# A nanobody against an HxlR family regulator

The site on this target, a DNA-binding HxlR family transcriptional regulator from Streptomycetaceae, poses a mixed chemical problem. A short loop lies among helices where glutamates and arginines mingle with small residues and leucines, so a binder must cover nonpolar surface without stranding charges or backbone polar groups. All structures and binding outcomes here are computed predictions, not measurements.

Target sequence: MEEEELCPCRPLLDRLGDRWSALTLSLLGEGPAYFGELERRMSPVSRKVLTQTLRGLERDGLVLRTVEQSPVVRVSYALSELGASLTGPLLAIRRWTDRHQPSVDAARSAYDAARPSPGVTALRERAAAGRATSVA

Starting nanobody: QVQLVESGGGLVQPGRSLRLSCAASGYGVPYWKMAWYRQAPGKQRELVASILYGGGTDYADSVKGRFTISRDNGKNTVYLQMNSLKPEDTAVYYCNVGGGRYWGQGTQVTVSS

Co-folded model of the target and the binder:
């Protein structure tokens, strides 16, 4: 269940931070793809999640859906001009992340190690309350 | 239908430069990743450089600092500036778009005394 604190602003940055949206944009930067091709390359994404991802990207104007006529009707997905212009910035962010993730992980570990467990905090609070009561 | 027209290959001495061009056309092509590959005799085709519509680039380690890929999105043309050429750069260079789907005929680059 999502909190209703969900930001009413759904900025493009949130879209780019979504792992399936970012991966879809990266794959389509290479050229168009059919749904099945995306599904296979994005395993273990579910079909439902991929459908939702593509709809969101289409709604944002980043992906175009085209019905191709052939002996069999096929649907392909491709970047729009706007979506294509985003592939460079997205790659730059990914490269930064790849280079610096170990430093971020180290900082997170240090932060977590300095933080007492909730149980210890509760014991400290009870002990403090006991001291205050005995003084009174 | 996708068409790729390559030019700029030739015979040059070591240390010299060449600039390859590939004009691409076709529905959707202007927004796709464009790349240069090369194939030396007896070897597998290898990526040399690629460039996204938005400008992100990637290079083979053997050409970093010597080759520069660029694109003119208005002309749907990709370029490869090849500086400080070495005999090891001798190969047929292929333009590629669409993630390996479409290839040019190739242009010969020969670096020899």
């Amino acid at each position: 269940m999502e909190e209703e604190e969900l930001c009413p602003c759904r900025p493009l940055l949130d879209r780019l931070g979504d792992r399936w949206s970012a991966l879809t944009l990266s794959l389509l930067g290479e050229g168009p793809a059919y749904f099945g091709e995306l599904e296979r390359r994005m395993s273990p994404v579910s079909r439902k999640v991929l459908t939702q991802t593509l709809r969101g990207l289409e709604r944002d104007g980043l992906v175009l859906r085209t019905v191709e006529q052939s002996p069999v009707v096929r649907v392909s997905y491709a970047l729009s001009e706007l979506g294509a212009s985003l592939t460079g910035p997205l790659l730059a962010i990914r490269r930064w992340t790849d280079r610096h993730q170990p430093s971020v992980d180290a900082a997170r570990s240090a932060y977590d190690a300095a933080r007492p467990s909730p149980g210890v905090t509760a014991l400290r609070e009870r002990a403090a309350a006991g001291r205050a009561t005995s003084v009174a | 239908q996708v068409q790729l027209v390559e030019s700029g290959g030739g015979l040059v001495q070591p240390g010299r430069s060449l600039r390859l061009s590939c004009a691409a056309s076709g529905y959707g092509v202007p927004y796709w990743k464009m790349a240069w590959y090369r194939q030396a005799p007896g070897k597998q085709r290898e990526l040399v450089a690629s460039i996204l519509y938005g400008g992100g680039t990637d290079y083979a380690d053997s050409v970093k600092g010597r080759f520069t890929i660029s694109r003119d999105n208005g002309k749907n043309t990709v370029y490869l500036q090849m500086n400080s050429l070495k005999p090891e750069d001798t190969a047929v260079y292929y333009c590629n778009v669409g993630g390996g789907r479409y290839w040019g005929q190739g242009t010969q680059v020969t670096v020899s005394s």

Numbering runs sequentially along each chain and follows no antibody scheme. Each trial edits the incumbent, the best design so far.

## CDR2 and the flanks of CDR3

Trial 1. Changing leucine 52 to isoleucine, valine 97 to threonine and arginine 101 to lysine is predicted to favor binding. In CDR2, Ile52 rests against target Thr87 and Leu91, as leucine does. In CDR3, Lys101 preserves the salt bridge to target Glu37 and the hydrogen bond to the backbone of target Pro32, while Thr97 grazes target Glu30, where valine has no steady contact. Such similar contacts do not explain the gain. All three edits carry forward.

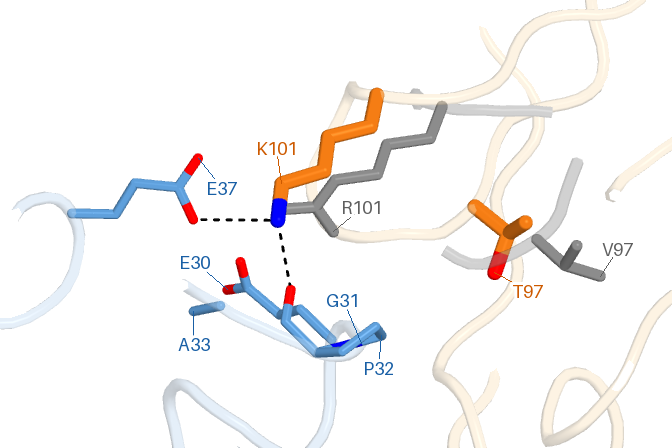
Arginine 101 to lysine and valine 97 to threonine near target Glu30, Pro32 and Glu37, with old side chains gray, new ones orange and target residues blue. These views use one predicted model apiece and draw its polar contacts as dashes; the discussion ignores those that don't recur across predictions.

## CDR1 and the target loop

Trial 2. With tryptophan 32 to tyrosine, threonine 97 to valine and lysine 101 to arginine, the predicted complex is looser than the incumbent's. The binder's Trp32 spans target Glu30, Gly31 and Pro32, whereas the smaller tyrosine covers only the proline. Val97 loses the light touch on target Glu30, Arg101 keeps the salt bridge, and binder Tyr31 gains target Ser80. Reduced loop coverage is a plausible cause, though the two reversions may contribute.

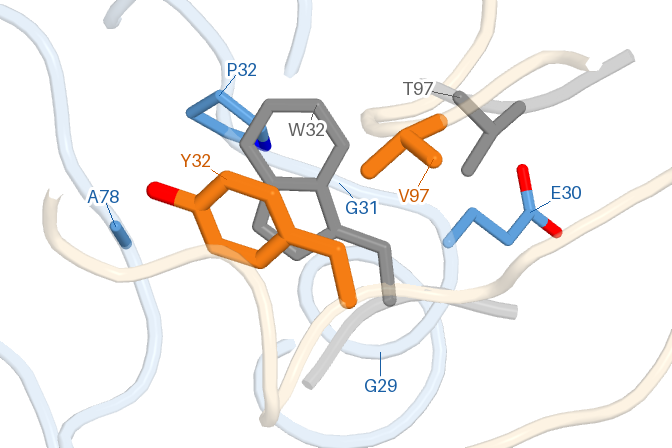
Tryptophan 32 to tyrosine and threonine 97 to valine beside target Glu30, Gly31 and Pro32.

Trial 3. In the variant with tyrosine 31 to lysine and tryptophan 32 to asparagine, the binder's modelled hold is far weaker. The incumbent lays Tyr31 against target Glu81 and Ala84, and Trp32 over the target loop. The variant cannot be placed reliably, so its contacts are unknown, but these polar side chains probably replace the broad rings poorly.

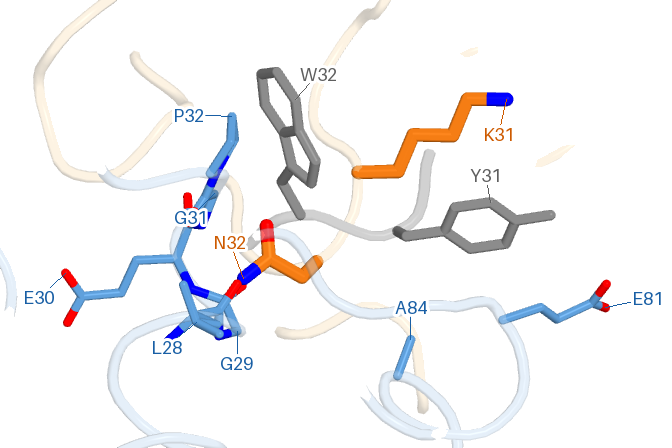
Tyrosine 31 to lysine and tryptophan 32 to asparagine, overlaid on the incumbent's pose near target Pro32, Glu81 and Ala84.

## Backbone pairing and the neighboring helix

Trial 4. Put simply, changing isoleucine 52 to methionine, glycine 98 to tyrosine and glycine 99 to proline is expected to make the binder stick far less tightly. Both CDR3 glycines form backbone hydrogen bonds with the backbone of target Glu30. Proline lacks an amide hydrogen and restricts the chain, which could disrupt that pairing, but there is no dependable pose to confirm it.

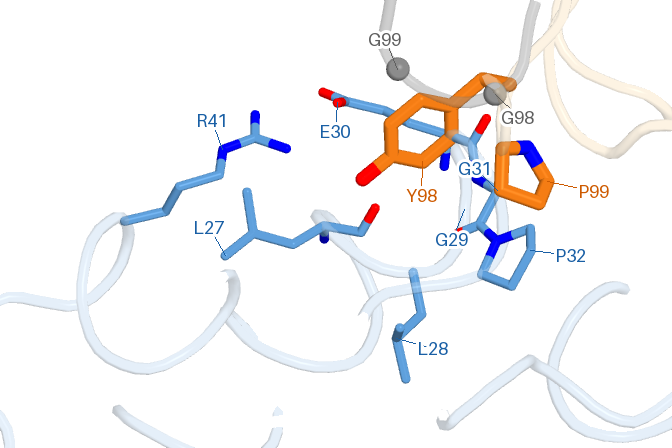
Glycine 98 to tyrosine and glycine 99 to proline, overlaid on the incumbent's pose near target Glu30 and Arg41.

Trial 5. Editing tyrosine 31 to glycine, tyrosine 53 to glutamate and glycine 98 to aspartate strongly disfavors predicted binding. The edits remove rings that cover target Glu81, Ala84 and Ser85, and the variant's position is unresolved. The new carboxylates may also be repelled by target Glu81 and Glu30.

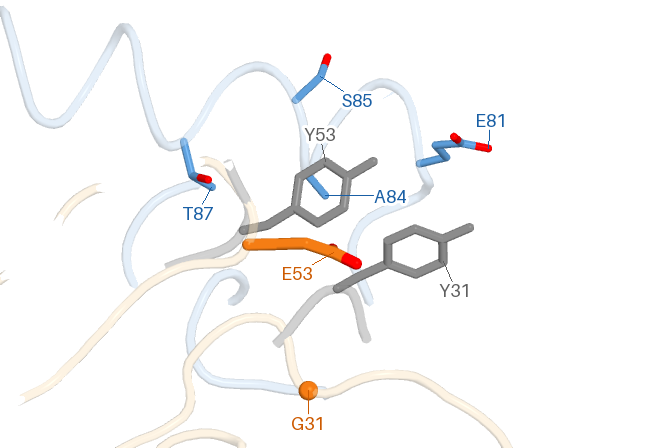
Tyrosine 53 to glutamate and tyrosine 31 to glycine, overlaid on the incumbent's pose near target Glu81, Ala84 and Ser85.

Trial 6. The complex formed by the binder bearing lysine 33 to tryptophan is predicted to be far looser. In CDR1, Lys33 pairs its backbone with that of target Gly29 and lies against target Glu30. This edit alone leaves no trustworthy pose, suggesting that a slender, positive side chain suits this acidic spot better than a bulky ring.

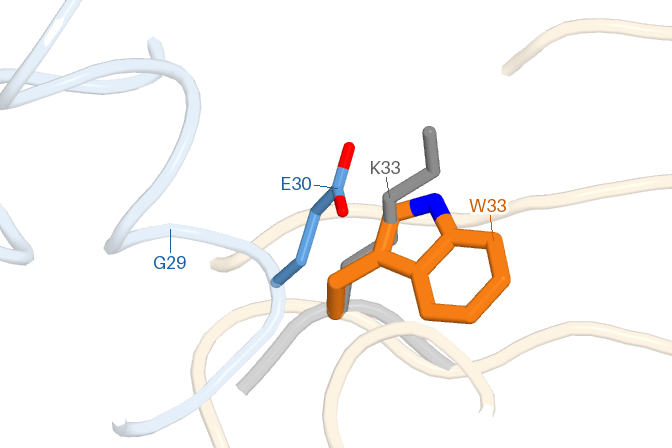
Lysine 33 to tryptophan, overlaid on the incumbent's pose beside target Gly29 and Glu30.

Trial 7. In the variant with aspartate 58 to serine and glycine 99 to valine, the computed hold is much weaker. The incumbent's Asp58 only brushes target Arg95, while its Gly99 bonds to the target backbone. The new contacts are uncertain. Valine's branching close to the main chain may strain that bond, or the lost negative charge may matter.

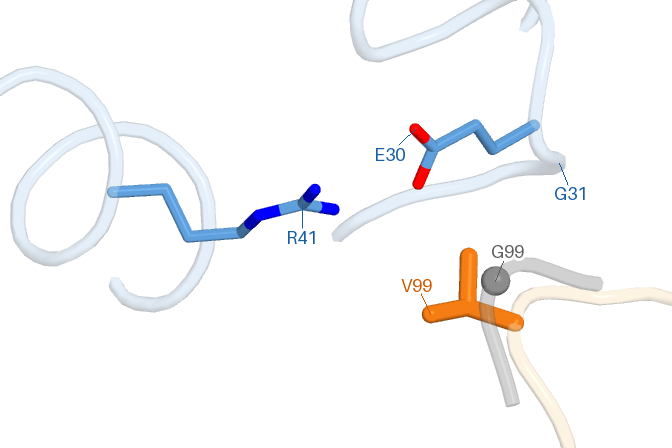
Glycine 99 to valine near target Glu30, Gly31 and Arg41.

## The rim of the interface

Trial 8. Changing proline 30 to valine makes the binder stick more tightly in the prediction. Neither residue at this CDR1 position touches the target steadily, so contacts do not explain the result. Releasing proline's backbone constraint might help the adjacent binder residues settle. Val30 carries forward.

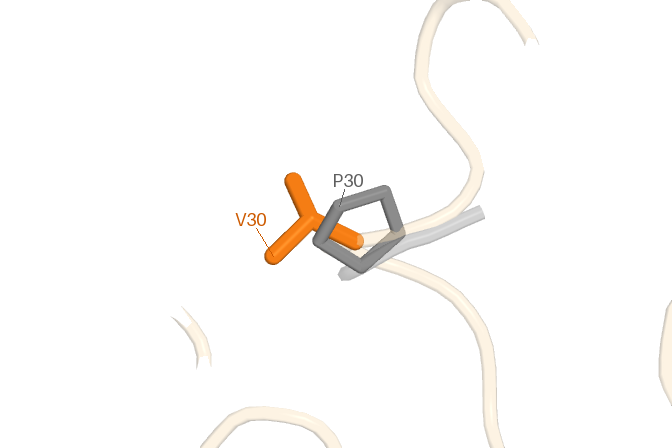
Proline 30 to valine, with no target residue close enough to be drawn.

Trial 9. Editing threonine 97 to arginine, at the base of CDR3, is predicted to disfavor binding strongly. Thr97 only skims target Glu30, and although arginine could in principle pair with that acid, no reliable pose emerges. The long, charged side chain may disturb CDR3 instead.

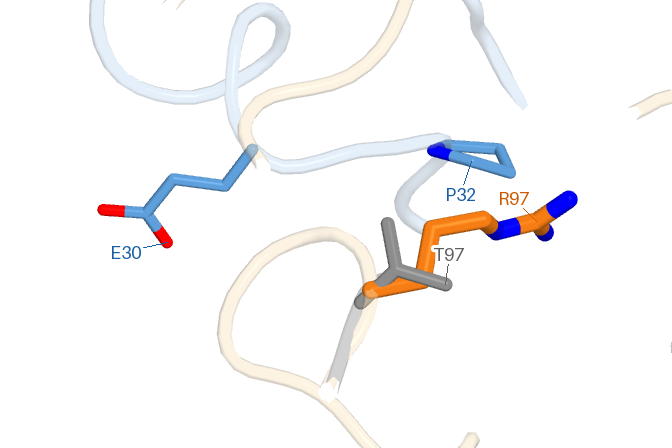
Threonine 97 to arginine, overlaid on the incumbent's pose near target Glu30 and Pro32.

## The helix face around target Ala84

Trial 10. With tyrosine 31 to glutamine, tyrosine 53 to glutamate and threonine 97 to serine, the modelled complex is far looser. The incumbent's Tyr53 hydrogen-bonds to target Glu81 and covers target Ala84 and Ser85. Charged glutamate cannot donate that bond and would bring like charges together. This fits trial 5, but both variants carry other edits and neither has a dependable pose.

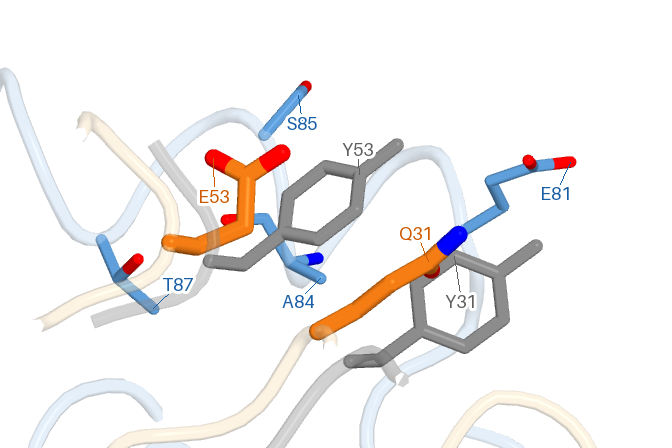
Tyrosine 53 to glutamate and tyrosine 31 to glutamine near target Glu81, Ala84 and Ser85.

Trial 11. In the variant with tyrosine 31 to alanine and tyrosine 53 to isoleucine, the expected hold is far weaker. Both rings again leave the helix face, and the binder's placement is uncertain. No charge is added, so lost surface coverage and the missing hydroxyl at binder position 53 are likelier explanations than repulsion.

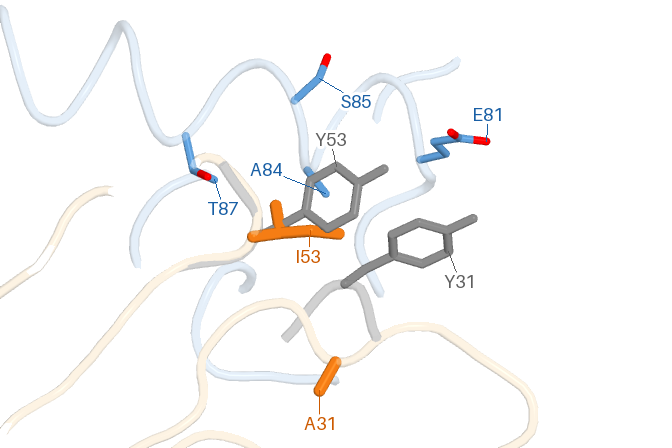
Tyrosine 53 to isoleucine and tyrosine 31 to alanine, overlaid on the incumbent's pose near target Glu81, Ala84 and Ser85.

## CDR3 along the target loop

Trial 12. Changing threonine 97 to tyrosine and glycine 98 to asparagine is predicted to make the binder stick less tightly. Asn98 keeps the backbone bond to target Glu30 and adds contact with target Gly31. However, Tyr97 makes no lasting contact, and binder Gly99 loses its own backbone bond to that glutamate, which may outweigh the addition.

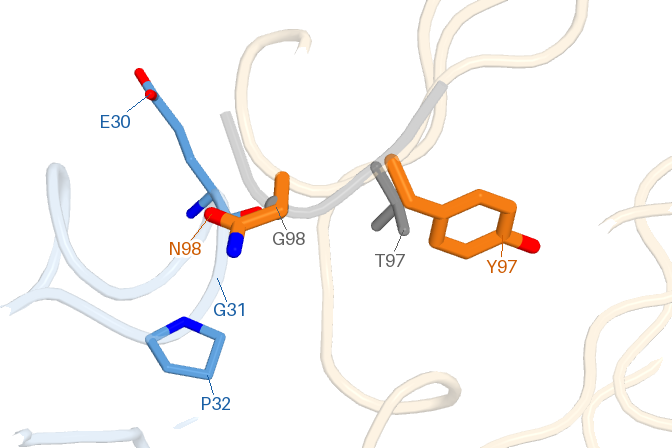
Glycine 98 to asparagine and threonine 97 to tyrosine beside target Glu30, Gly31 and Pro32.

Trial 13. Together, tyrosine 31 to phenylalanine, glycine 56 to glutamine and glycine 99 to leucine favor predicted binding. Leu99 retains the backbone pairing, nestles among target Leu27, Glu30, Gly31, Ala33 and Arg41, and hydrogen-bonds to that arginine through its backbone. Phe31 keeps tyrosine's contacts, and Gln56 lightly reaches target Gly88, Leu91 and Arg95, where glycine grazes only the leucine. The added burial at binder position 99 plausibly helps, though no edit is isolated. All three carry forward.

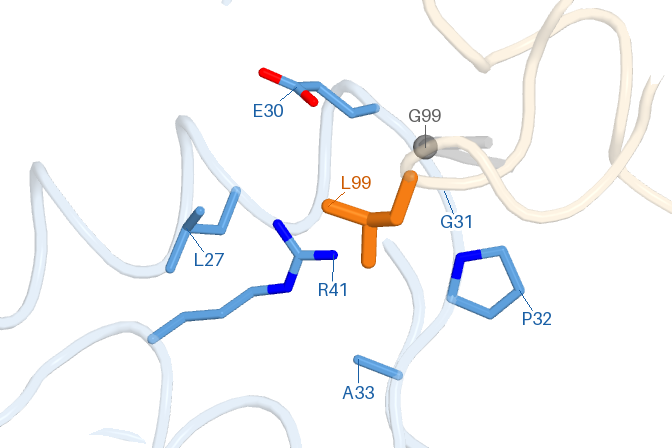
Glycine 99 to leucine among target Leu27, Glu30, Gly31, Ala33 and Arg41.

Trial 14. The complex bearing phenylalanine 31 to leucine, threonine 97 to histidine and leucine 99 to proline is computed to be far looser. No reliable pose remains. Proline would give up the reach of binder Leu99 and could break its backbone pairing with target Glu30, echoing trial 4, but it again comes with other edits.

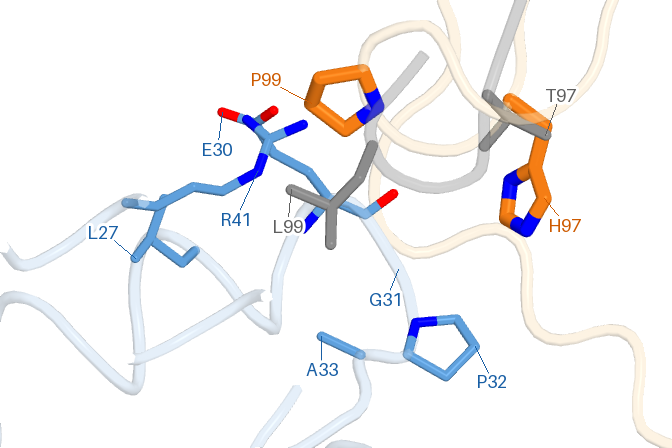
Leucine 99 to proline and threonine 97 to histidine, overlaid on the incumbent's pose near target Glu30 and Arg41.

## CDR1 between helix and loop

Trial 15. In the variant with phenylalanine 31 to leucine and methionine 34 to lysine, the predicted hold is stronger. Leu31 meets target Glu81 and Ala84 just as the ring does, and neither residue at binder position 34 steadily touches the target. Elsewhere, binder Tyr53 settles against target Glu81 and binder Gln56 against target Gly88, suggesting an indirect improvement in fit. Both edits carry forward.

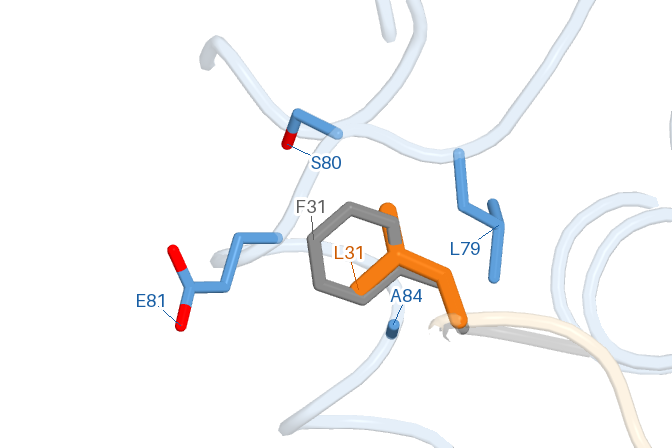
Phenylalanine 31 to leucine near target Leu79, Ser80, Glu81 and Ala84.

Trial 16. Put simply, leucine 31 to lysine is expected to make the binder stick less tightly. Lys31 keeps leucine's contacts and adds a hydrogen bond to the backbone of target Leu79. Binder Ile52 gains target Leu91 and the backbone of binder Leu99 bonds to target Arg41, while binder Tyr53 loses target Ser85. These contacts do not readily explain the decline; partly burying a charge may cost more than the new bonds return.

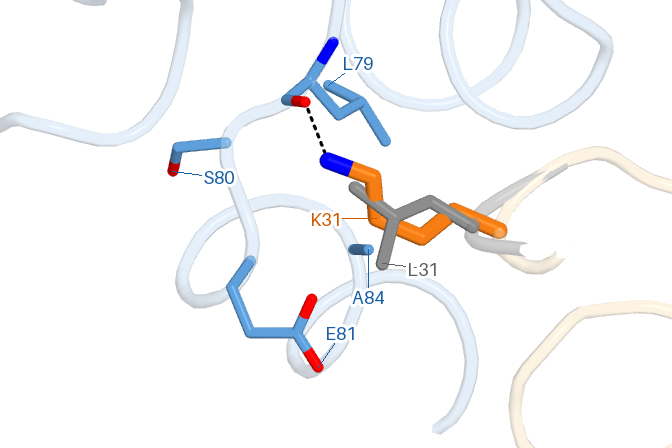
Leucine 31 to lysine near target Leu79, Ser80, Glu81 and Ala84.

Trial 17. Editing leucine 31 to phenylalanine, tryptophan 32 to tyrosine and leucine 99 to tyrosine strongly disfavors modelled binding. Phe31 adds target Ser80, Tyr32 retains target Gly31 and Pro32, and Tyr99 adds hydrogen bonds to the backbone of target Leu27 and Gly31. Binder Lys101, however, loses its bond to target Pro32. The larger ring in CDR3 may displace that loop, but the contacts hardly account for so large a drop.

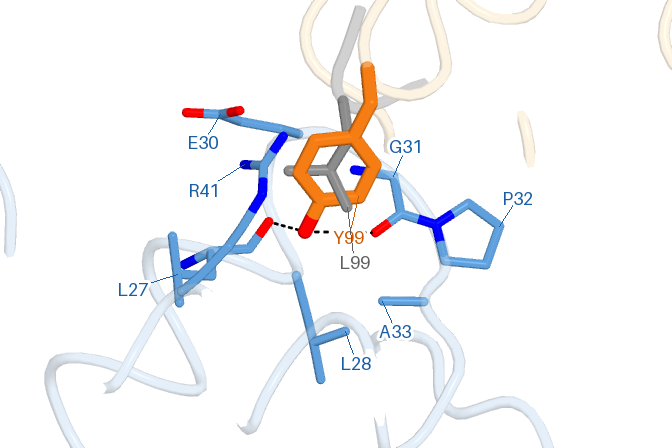
Leucine 99 to tyrosine among target Leu27, Glu30, Gly31, Ala33 and Arg41.

## The whole interface

The best design is the incumbent from trial 15, predicted to bind far better than the start, with a confidently modelled interface. It carries Val30, Leu31, Lys34, Ile52, Gln56, Thr97, Leu99 and Lys101.

Final sequence: QVQLVESGGGLVQPGRSLRLSCAASGYGVVLWKKAWYRQAPGKQRELVASIIYGGQTDYADSVKGRFTISRDNGKNTVYLQMNSLKPEDTAVYYCNTGLGKYWGQGTQVTVSS

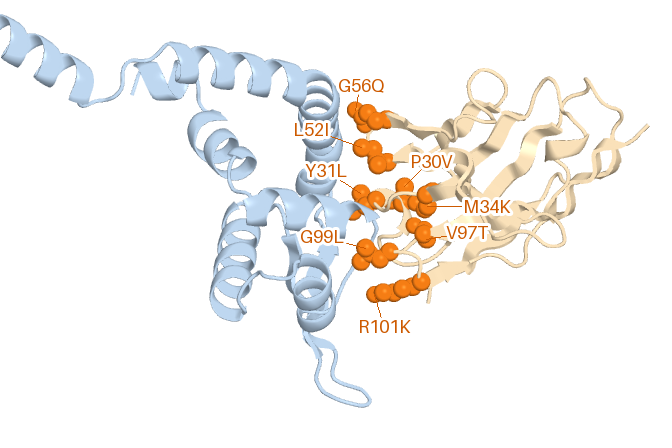
The final complex, with the target pale blue, the binder pale orange and side chains that differ from the start as orange spheres.

The predictions favor a binder that pairs its backbone with target Gly29 and Glu30, here through Lys33, Gly98 and Leu99. Around that pairing, they favor tryptophan at binder position 32 to cover the target loop, leucine at 99 to fill the space beside it, and a positive side chain at 101 for target Glu37. On the helix face, they favor an uncharged, sizeable side chain such as leucine at binder position 31, tyrosine at 53 for target Glu81, and an aliphatic residue at 52. Binder Gln56 and the backbone of Thr57 extend the interface toward target Leu91 and Arg95.

Single edits argue against proline at binder position 30, lysine at 31, tryptophan at 33 and arginine at 97. Combined edits argue, less directly, against replacing binder Trp32, Tyr53 or Gly98, and against proline, valine or tyrosine at 99. Extra hydrogen bonds alone do not ensure better predicted binding; the favored designs add coverage while keeping the backbone pairing intact.